Substitutions in a minibinder against a DUF192 protein

The target was a DUF192 domain-containing protein from Rhodospirillales, possibly a single domain of the full protein.

Target sequence: MALTLCPQEARAGESPRASDDAPLSGRANEIRFERSELTIATARGAHRFRVELALRPEQQRQGLQHRPFLAEDAGMLFVYDQPGPISMWMLNTLIPLDMIFIGANGRIVNIAERTRPKSLVTIPSAGPALAVLEVLGGTSARLGIRPGERVIHPLLVER

Starting binder, 64 residues: EYVDLENSKELIKKYGFDKEEEKKILKNKKLRKALYEFAEKNGFGQKDAKEQLKEFKEMVKKIQ

Predicted complex (target, then binder):
Amino acid sequence: MALTLCPQEARAGESPRASDDAPLSGRANEIRFERSELTIATARGAHRFRVELALRPEQQRQGLQHRPFLAEDAGMLFVYDQPGPISMWMLNTLIPLDMIFIGANGRIVNIAERTRPKSLVTIPSAGPALAVLEVLGGTSARLGIRPGERVIHPLLVER
Amino acid sequence: EYVDLENSKELIKKYGFDKEEEKKILKNKKLRKALYEFAEKNGFGQKDAKEQLKEFKEMVKKIQ
């Protein structure tokens, strides 16, 4: 059974952060993201990305909300506690994204390309995933990134 | 932050509002904004959001 919308399991991470309308009082702390490097190994070669890490629930809720641009080699890597169905949306997200769903084995499950800014339509992983990489919309097509290819990052090491 | 009708319909479907609740939400900009804010806070209704969703639905039923 495809658990496209599992409220208990797959909902730890929301695509881009939930709350720009957190008022000045609710935003006294700016949420910070640690930076890292990630490589996607494809038949056409290795593609390197500079990523911010969304690991904690507040980071995952914030995501890329309200970002006015994203460089072609930049992205955000969401990593969850357990593999399972993941659902994302474009809440408060101003730029189109490619959402690359990554399984526990470090391989791409599916890709949602050129997601529509501000849309609340649910974007599900096609199967169990551990992580999502969000990059600028159109990146996957430009670089030939496809399901089944390997994403290399220390947090995606199979154990 | 201001949610159009398409997004409101997605949230109505996602949270399982009934037909009467749906009509009220789609007619009322303040309810659509409140639903959007609920979604921002609770996402897809993680473990603890069931009670908050029940309370939201009860509020919608009382509003004309």
């Amino acid at each position: 059974m495809a658990l496209t919308l599992c409220p208990q399991e797959a909902r730890a991470g929301e695509s881009p952060r939930a709350s720009d309308d957190a008022p000045l009082s609710g935003r006294a702390n700016e949420i910070r993201f640690e930076r890292s490097e990630l490589t996607i190994a494809t038949a056409r070669g290795a593609h390197r990305f500079r990523v911010e890490l969304a690991l904690r629930p507040e980071q995952q809720r914030q995501g890329l909300q309200h970002r006015p641009f994203l460089a072609e080699d930049a992205g955000m890597l969401f990593v969850y506690d357990q593999p399972g169905p993941i659902s994302m949306w474009m809440l408060n997200t101003l730029i189109p994204l490619d959402m690359i769903f990554i399984g526990a084995n470090g391989r791409i499950v599916n890709i949602a390309e050129r997601t529509r800014p501000k849309s609340l339509v649910t974007i599900p992983s096609a199967g169990p995933a551990l992580a999502v990489l969000e990059v600028l919309g159109g990146t996957s097509a430009r670089l030939g990134i496809r399901p089944g290819e390997r994403v290399i990052h220390p947090l995606l090491v199979e154990r | 932050e201001y949610v159009d009708l398409e997004n409101s319909k997605e949230l109505i479907k996602k949270y399982g509002f009934d037909k009467e609740e749906e009509k009220k939400i789609l007619k009322n900009k303040k309810l659509r904004k409140a639903l959007y804010e609920f979604a921002e806070k609770n996402g897809f209704g993680q473990k603890d959001a069931k009670e908050q969703l029940k309370e939201f639905k009860e509020m919608v039923k009382k509003i004309q």

The site lay mainly on two target loops, S87 to N92 and K118 to T122, with P57 and R61 on a helix nearby. It offered nonpolar side chains such as W89, L91 and L120, interspersed with hydrogen-bonding groups. The starting binder met it with helix 1, helix 3 and the loop after helix 3.

All structures and binding effects described here came from computation, not experiment. Each design was made by substituting binder residues in the reference, meaning the best design so far, and was compared with it.

1. Y36→E, in helix 3, was predicted to be deleterious. The tyrosine had rested against target L91 and L120 and hydrogen-bonded to target N92. With glutamate, the binder could not be placed reliably. A charged carboxylate is probably a poor replacement for an aromatic ring beside two leucines.

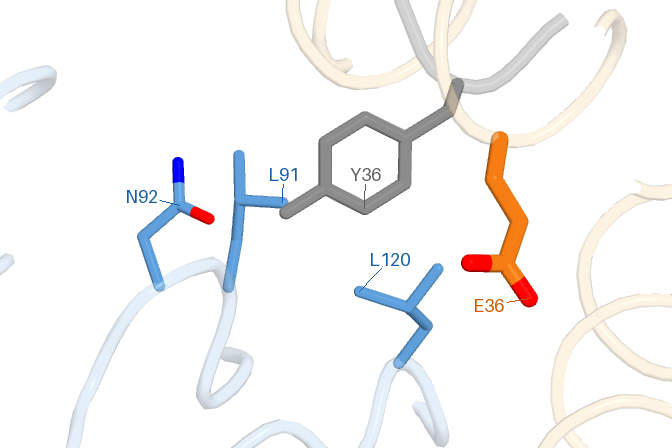
Y36→E near target L91, N92 and L120, with the old side chain gray, the new one orange and target residues blue. In every panel, a dashed line is a polar contact in that particular model; only those that persist from model to model count as bonds in the text.

2. With E10→D, in helix 1, predicted binding was much weaker. The glutamate had lain against target L120 and V121, and the variant had no dependable binding pose. Aspartate keeps the charge but is a methylene shorter and less suited to helices, so lost reach or helix stability may have been responsible.

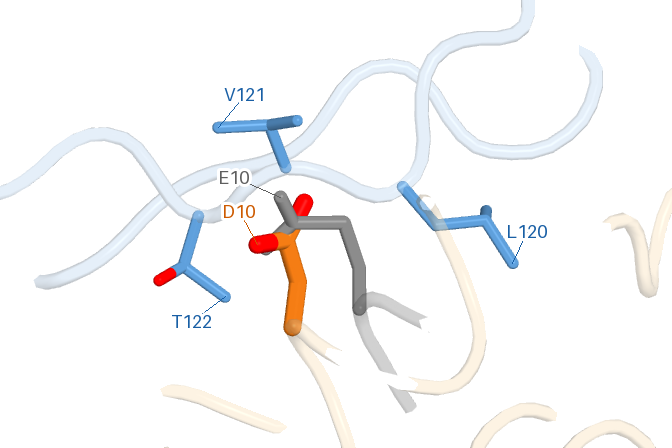
E10→D beside target L120, V121 and T122.

3. E1→S, at the binder's N-terminus, was predicted to be neutral. The pose shifted, but neither residue made a lasting contact with the target, which fitted the lack of effect. The starting design remained the reference.

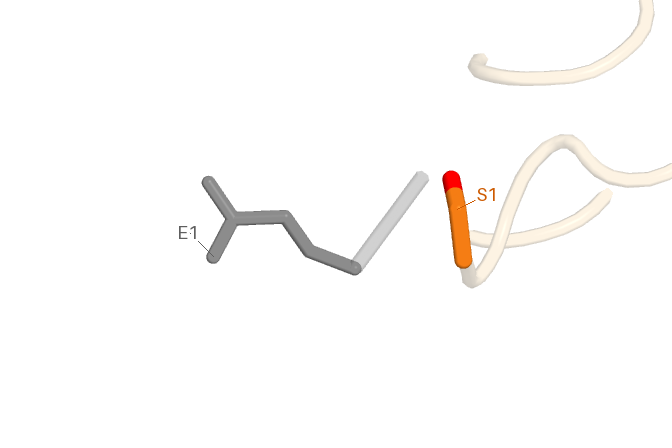
E1→S, with the old binder superimposed on the new pose and no target residue close enough to show.

4. Together, E6→K, Y36→K and F44→H were predicted to weaken binding greatly. E6, in helix 1, had formed a salt bridge with target R116, Y36 had covered target L91 and L120, and the loop residue F44 had touched target S87, W89 and T122. No trustworthy pose emerged. Charge reversal and the loss of nonpolar surface were plausible causes, but the three substitutions could not be separated.

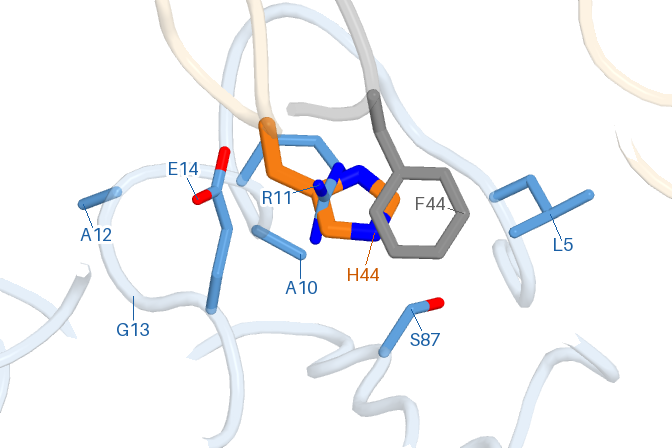
F44→H, with the variant superimposed on the earlier pose, near target L5, A10 to E14 and S87.

5. Predicted binding was sharply reduced by N7→W, in helix 1. The asparagine had hydrogen-bonded to the backbone of target K118 and L120 and nestled against target S119 and L120. The variant's placement was uncertain. A bulky indole probably could neither fit so close to the target backbone nor reproduce the amide's bonds.

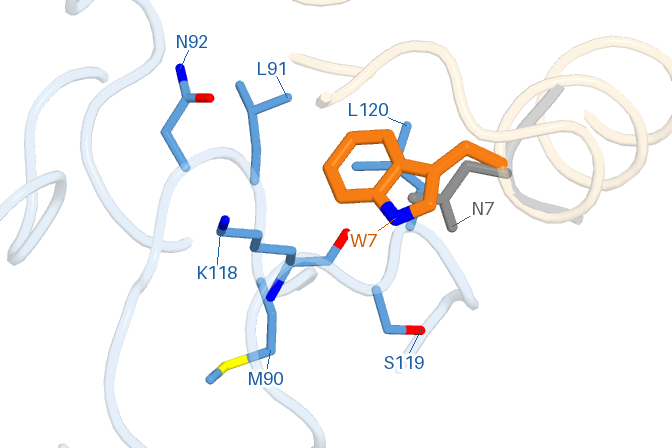
N7→W, with the variant superimposed on the earlier pose, near target M90 to N92 and K118 to L120.

6. G45→P, in the loop after helix 3, was predicted to be strongly beneficial. Glycine had made no persistent contact, whereas proline sat against target W89. The pose shifted, and binder F44 also reached target M88. Proline rings pair well with aromatic faces, and this one may also have stiffened the loop in a useful shape. This design became the reference.

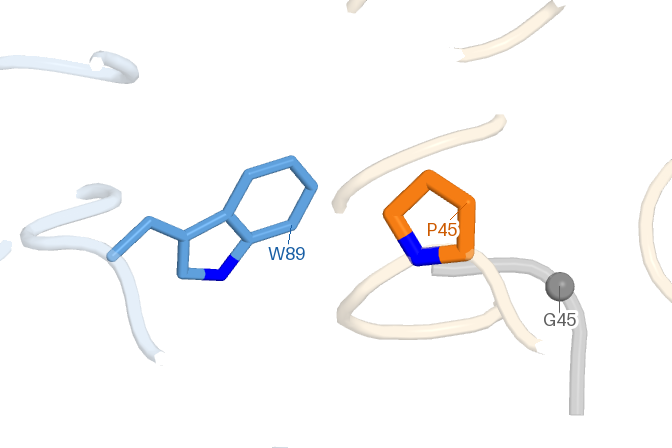
G45→P beside target W89, with the old binder superimposed on the new pose.

7. Y36→R made predicted binding much weaker. Arginine still touched target L91, but lacked the tyrosine's contact with target L120 and its hydrogen bond to target N92. Binder E40 lost its bond to N92 as well. Taken with the glutamate result, this suggested that the position suited an uncharged aromatic better than a charge of either sign.

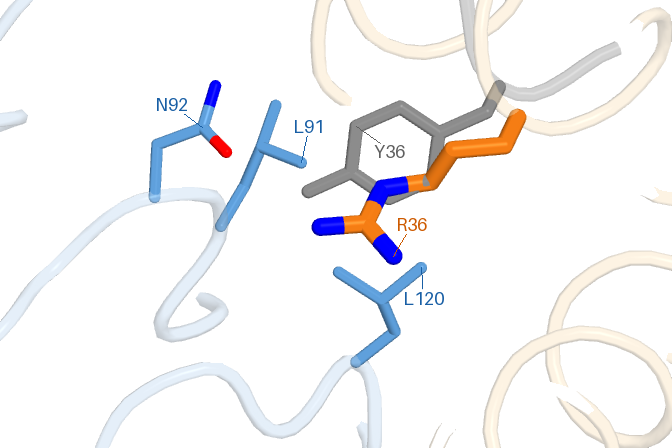
Y36→R near target L91, N92 and L120.

8. F44→L was predicted to weaken binding. Leucine preserved the contacts with target S87, M88 and W89 but no longer reached target T122. The smaller side chain apparently covered this surface less completely than the ring had.

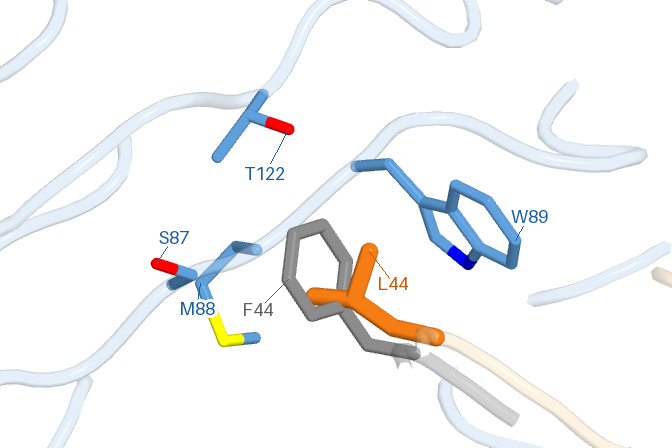
F44→L among target S87, M88, W89 and T122.

9. For N7→D, predicted binding was greatly reduced. Aspartate stayed against target L120, but the hydrogen bonds to the backbone of target K118 and L120 disappeared. Binder Y36 also left target L120, and binder E40 left target L91. Aspartate nearly matches asparagine in shape but has no side-chain hydrogen-bond donor, and its charge was probably unwelcome so near the backbone.

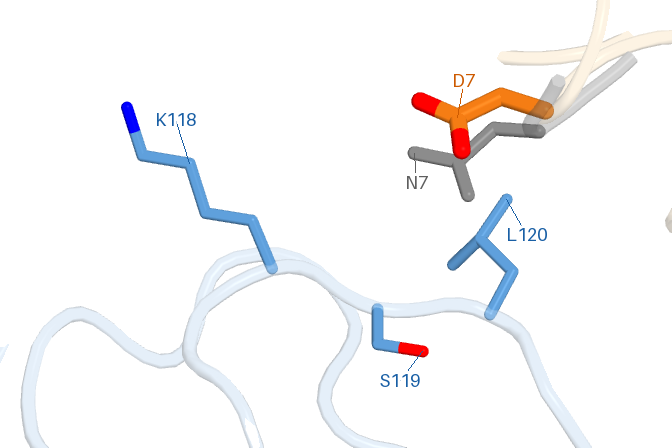
N7→D beside target K118, S119 and L120.

10. E10→P was predicted to be highly deleterious. The glutamate had touched target L120 and V121, while the proline variant gave no reliable pose. Proline lacks the backbone NH that a helix needs, so it probably distorted helix 1 as well as shortening the side chain's reach.

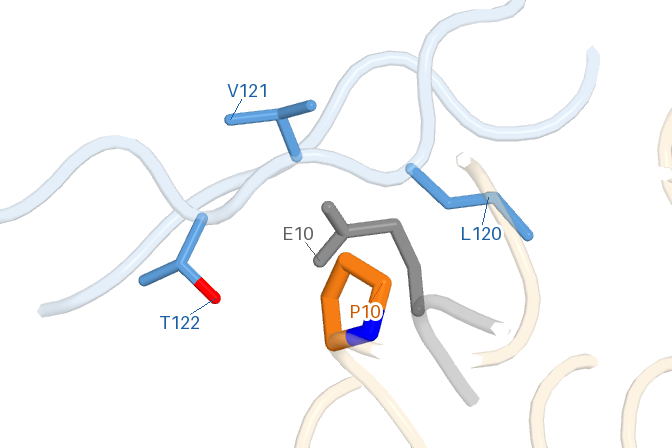
E10→P near target L120, V121 and T122.

11. Combining N7→D, A49→T and Q52→E left predicted binding far weaker. D7 again lacked the backbone hydrogen bonds, while position 49, in the loop, and position 52, in helix 4, made no regular target contact before or after. Binder E10 lost touch with target L120, and binder P45 with target W89. N7→D alone had been enough for a large predicted loss, so little could be learned about the other two.

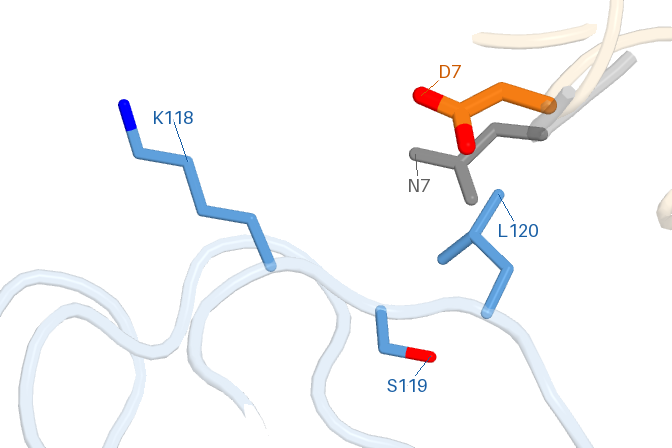
N7→D in the triple variant, beside target K118, S119 and L120.

12. Predicted binding was improved by K14→T, N42→Y and F44→L together. In helix 1, K14 had touched target W89 and hydrogen-bonded to target T122 and the L120 backbone, whereas threonine simply rested against T122. Position 42, in helix 3, only grazed target R61 with either residue. L44 again fell short of target T122, and binder P45 lost its contact with target W89. These contacts did not explain the gain. Because F44→L alone had been predicted to be deleterious, the benefit presumably came from one of the others or from the combination. All three were carried into the new reference.

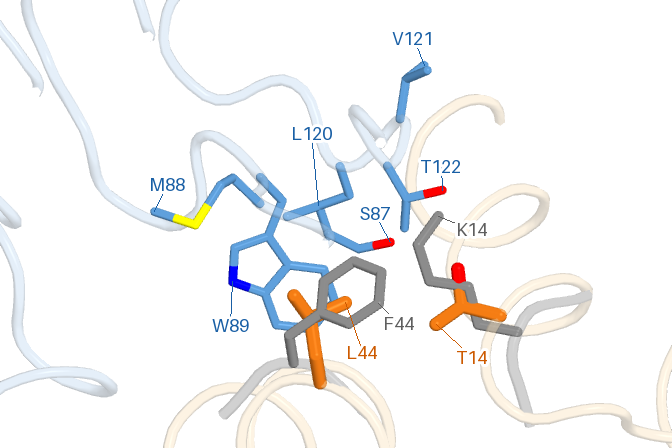
F44→L and K14→T near target S87 to W89 and L120 to T122.

13. E10→R was predicted to be deleterious. The pose shifted, and arginine maintained the contacts with target L120 and V121 but brought a positive charge close to target R116. Repulsion was the likely cost. With the aspartate and proline results, this suggested that position 10 needed a long, helix-compatible side chain that was not positive.

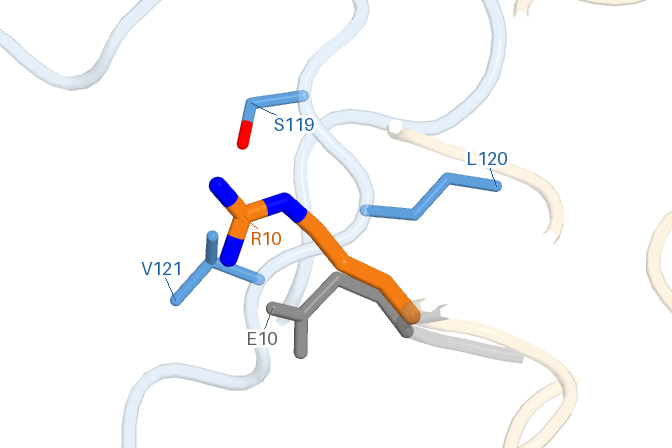
E10→R near target S119, L120 and V121.

14. A49→T, this time alone, was predicted to strengthen binding. Alanine had stayed clear of the target, and threonine only brushed target R61, but the pose changed. Binder Y2 now lay against target L91 and hydrogen-bonded to the backbone of target N92 and K118. In exchange, binder N7 gave up its backbone hydrogen bonds and binder Y36 left target L120. The gain probably came from this rearrangement more than from the threonine's own contact. This design became the reference.

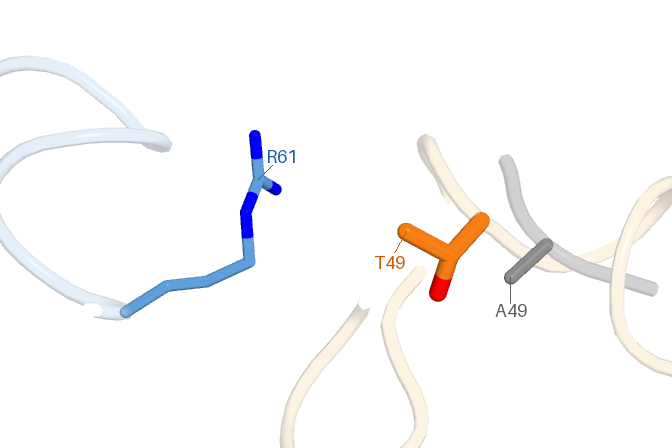
A49→T beside target R61.

15. With D48→I, in the same loop, predicted binding was weaker. Aspartate had formed a salt bridge with target R61, and isoleucine found no stable partner. The pose shifted, Y2 lost its new contacts, and binder N7 and Y36 regained their earlier ones. The salt bridge may therefore have helped to hold the orientation that engaged Y2.

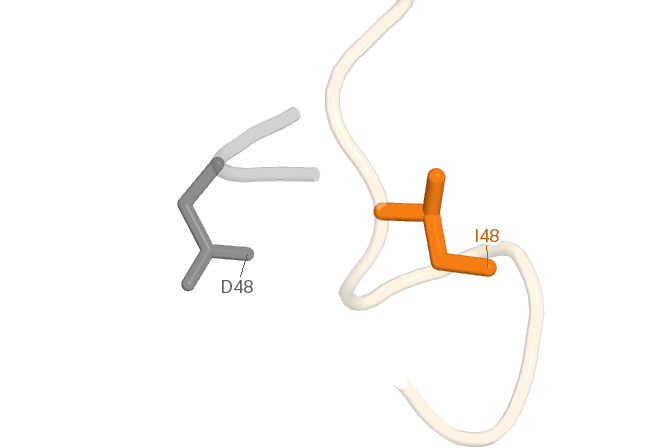
D48→I, with the old binder superimposed on the new pose and no target residue close enough to show.

16. A39→I, in helix 3, reduced predicted binding. Alanine had fitted against target W89, and isoleucine touched both W89 and target L91. The added contact brought no benefit, perhaps because a branched side chain crowded a close fit or suited the helix less well.

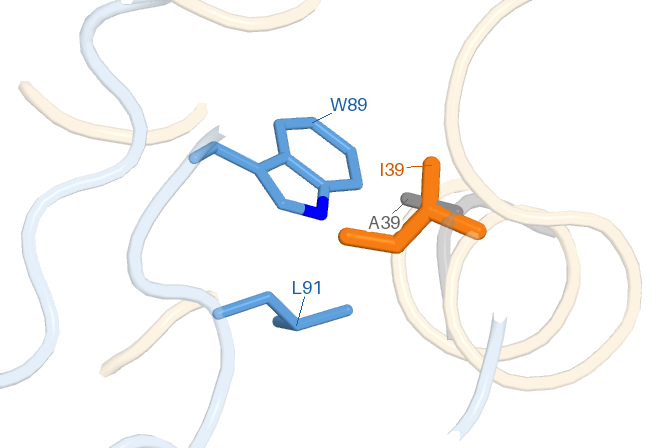
A39→I beside target W89 and L91.

17. L44→P was predicted to weaken binding severely. Proline touched target S87, M88 and W89, just as leucine had, but the pose shifted. Y2 again lost its contacts while binder N7 and Y36 recovered theirs. A second proline next to P45 may have bent the loop unfavorably, and its small ring offered less nonpolar surface than leucine or phenylalanine.

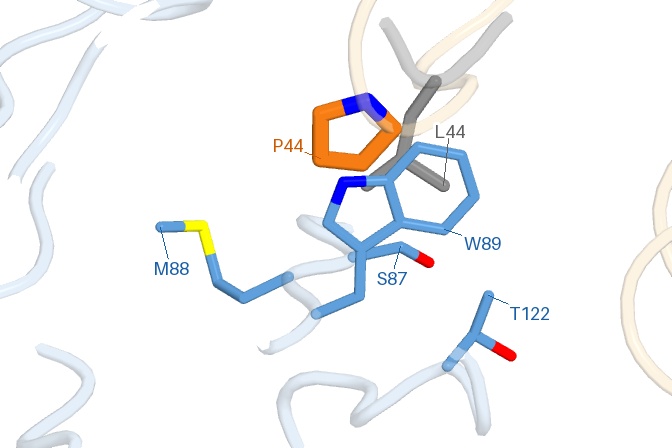
L44→P among target S87, M88, W89 and T122.

The best design overall was design 14, which carried K14→T, N42→Y, F44→L, G45→P and A49→T. Its predicted binding was much stronger than that of the starting binder, and its interface was modelled with confidence.

Final binder: EYVDLENSKELIKTYGFDKEEEKKILKNKKLRKALYEFAEKYGLPQKDTKEQLKEFKEMVKKIQ

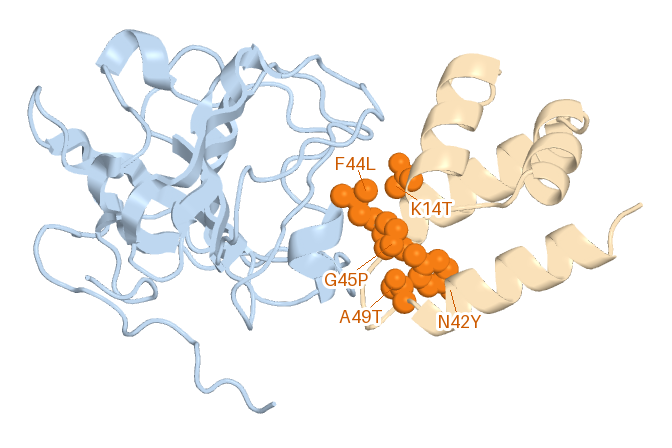
The final complex, with the target pale blue, the binder pale orange and the side chains that differ from the start as orange spheres.

The predictions favored a binder that covered the target's nonpolar loop residues and paired with the polar groups around them. Target W89 was met by binder L11, a small A39 and a sizeable nonpolar residue at 44, where phenylalanine did better than leucine as a single change. Proline at binder position 45 gave the largest predicted gain of any single substitution, although its own contact with W89 did not last. Target L120 was covered by binder Y2, N7, E10 and L11, and target T122 by binder T14.

Around this core, the favored pose had binder Y2 bonded to the target backbone at N92 and K118, and binder E40 bonded to N92. Acidic binder residues formed salt bridges, D48 with target R61 and E1 with target K118, though position 1 had tolerated serine in the starting design. Threonine was preferred to alanine at 49. Asparagine at 7 and tyrosine at 36 beat every replacement tried, all of them tested before the final pose arose.

The predictions argued against bulk or negative charge at binder position 7, a short side chain or positive charge at 10, charge at 36, a larger branched residue at 39, proline at 10 or 44, and loss of the acid at 48.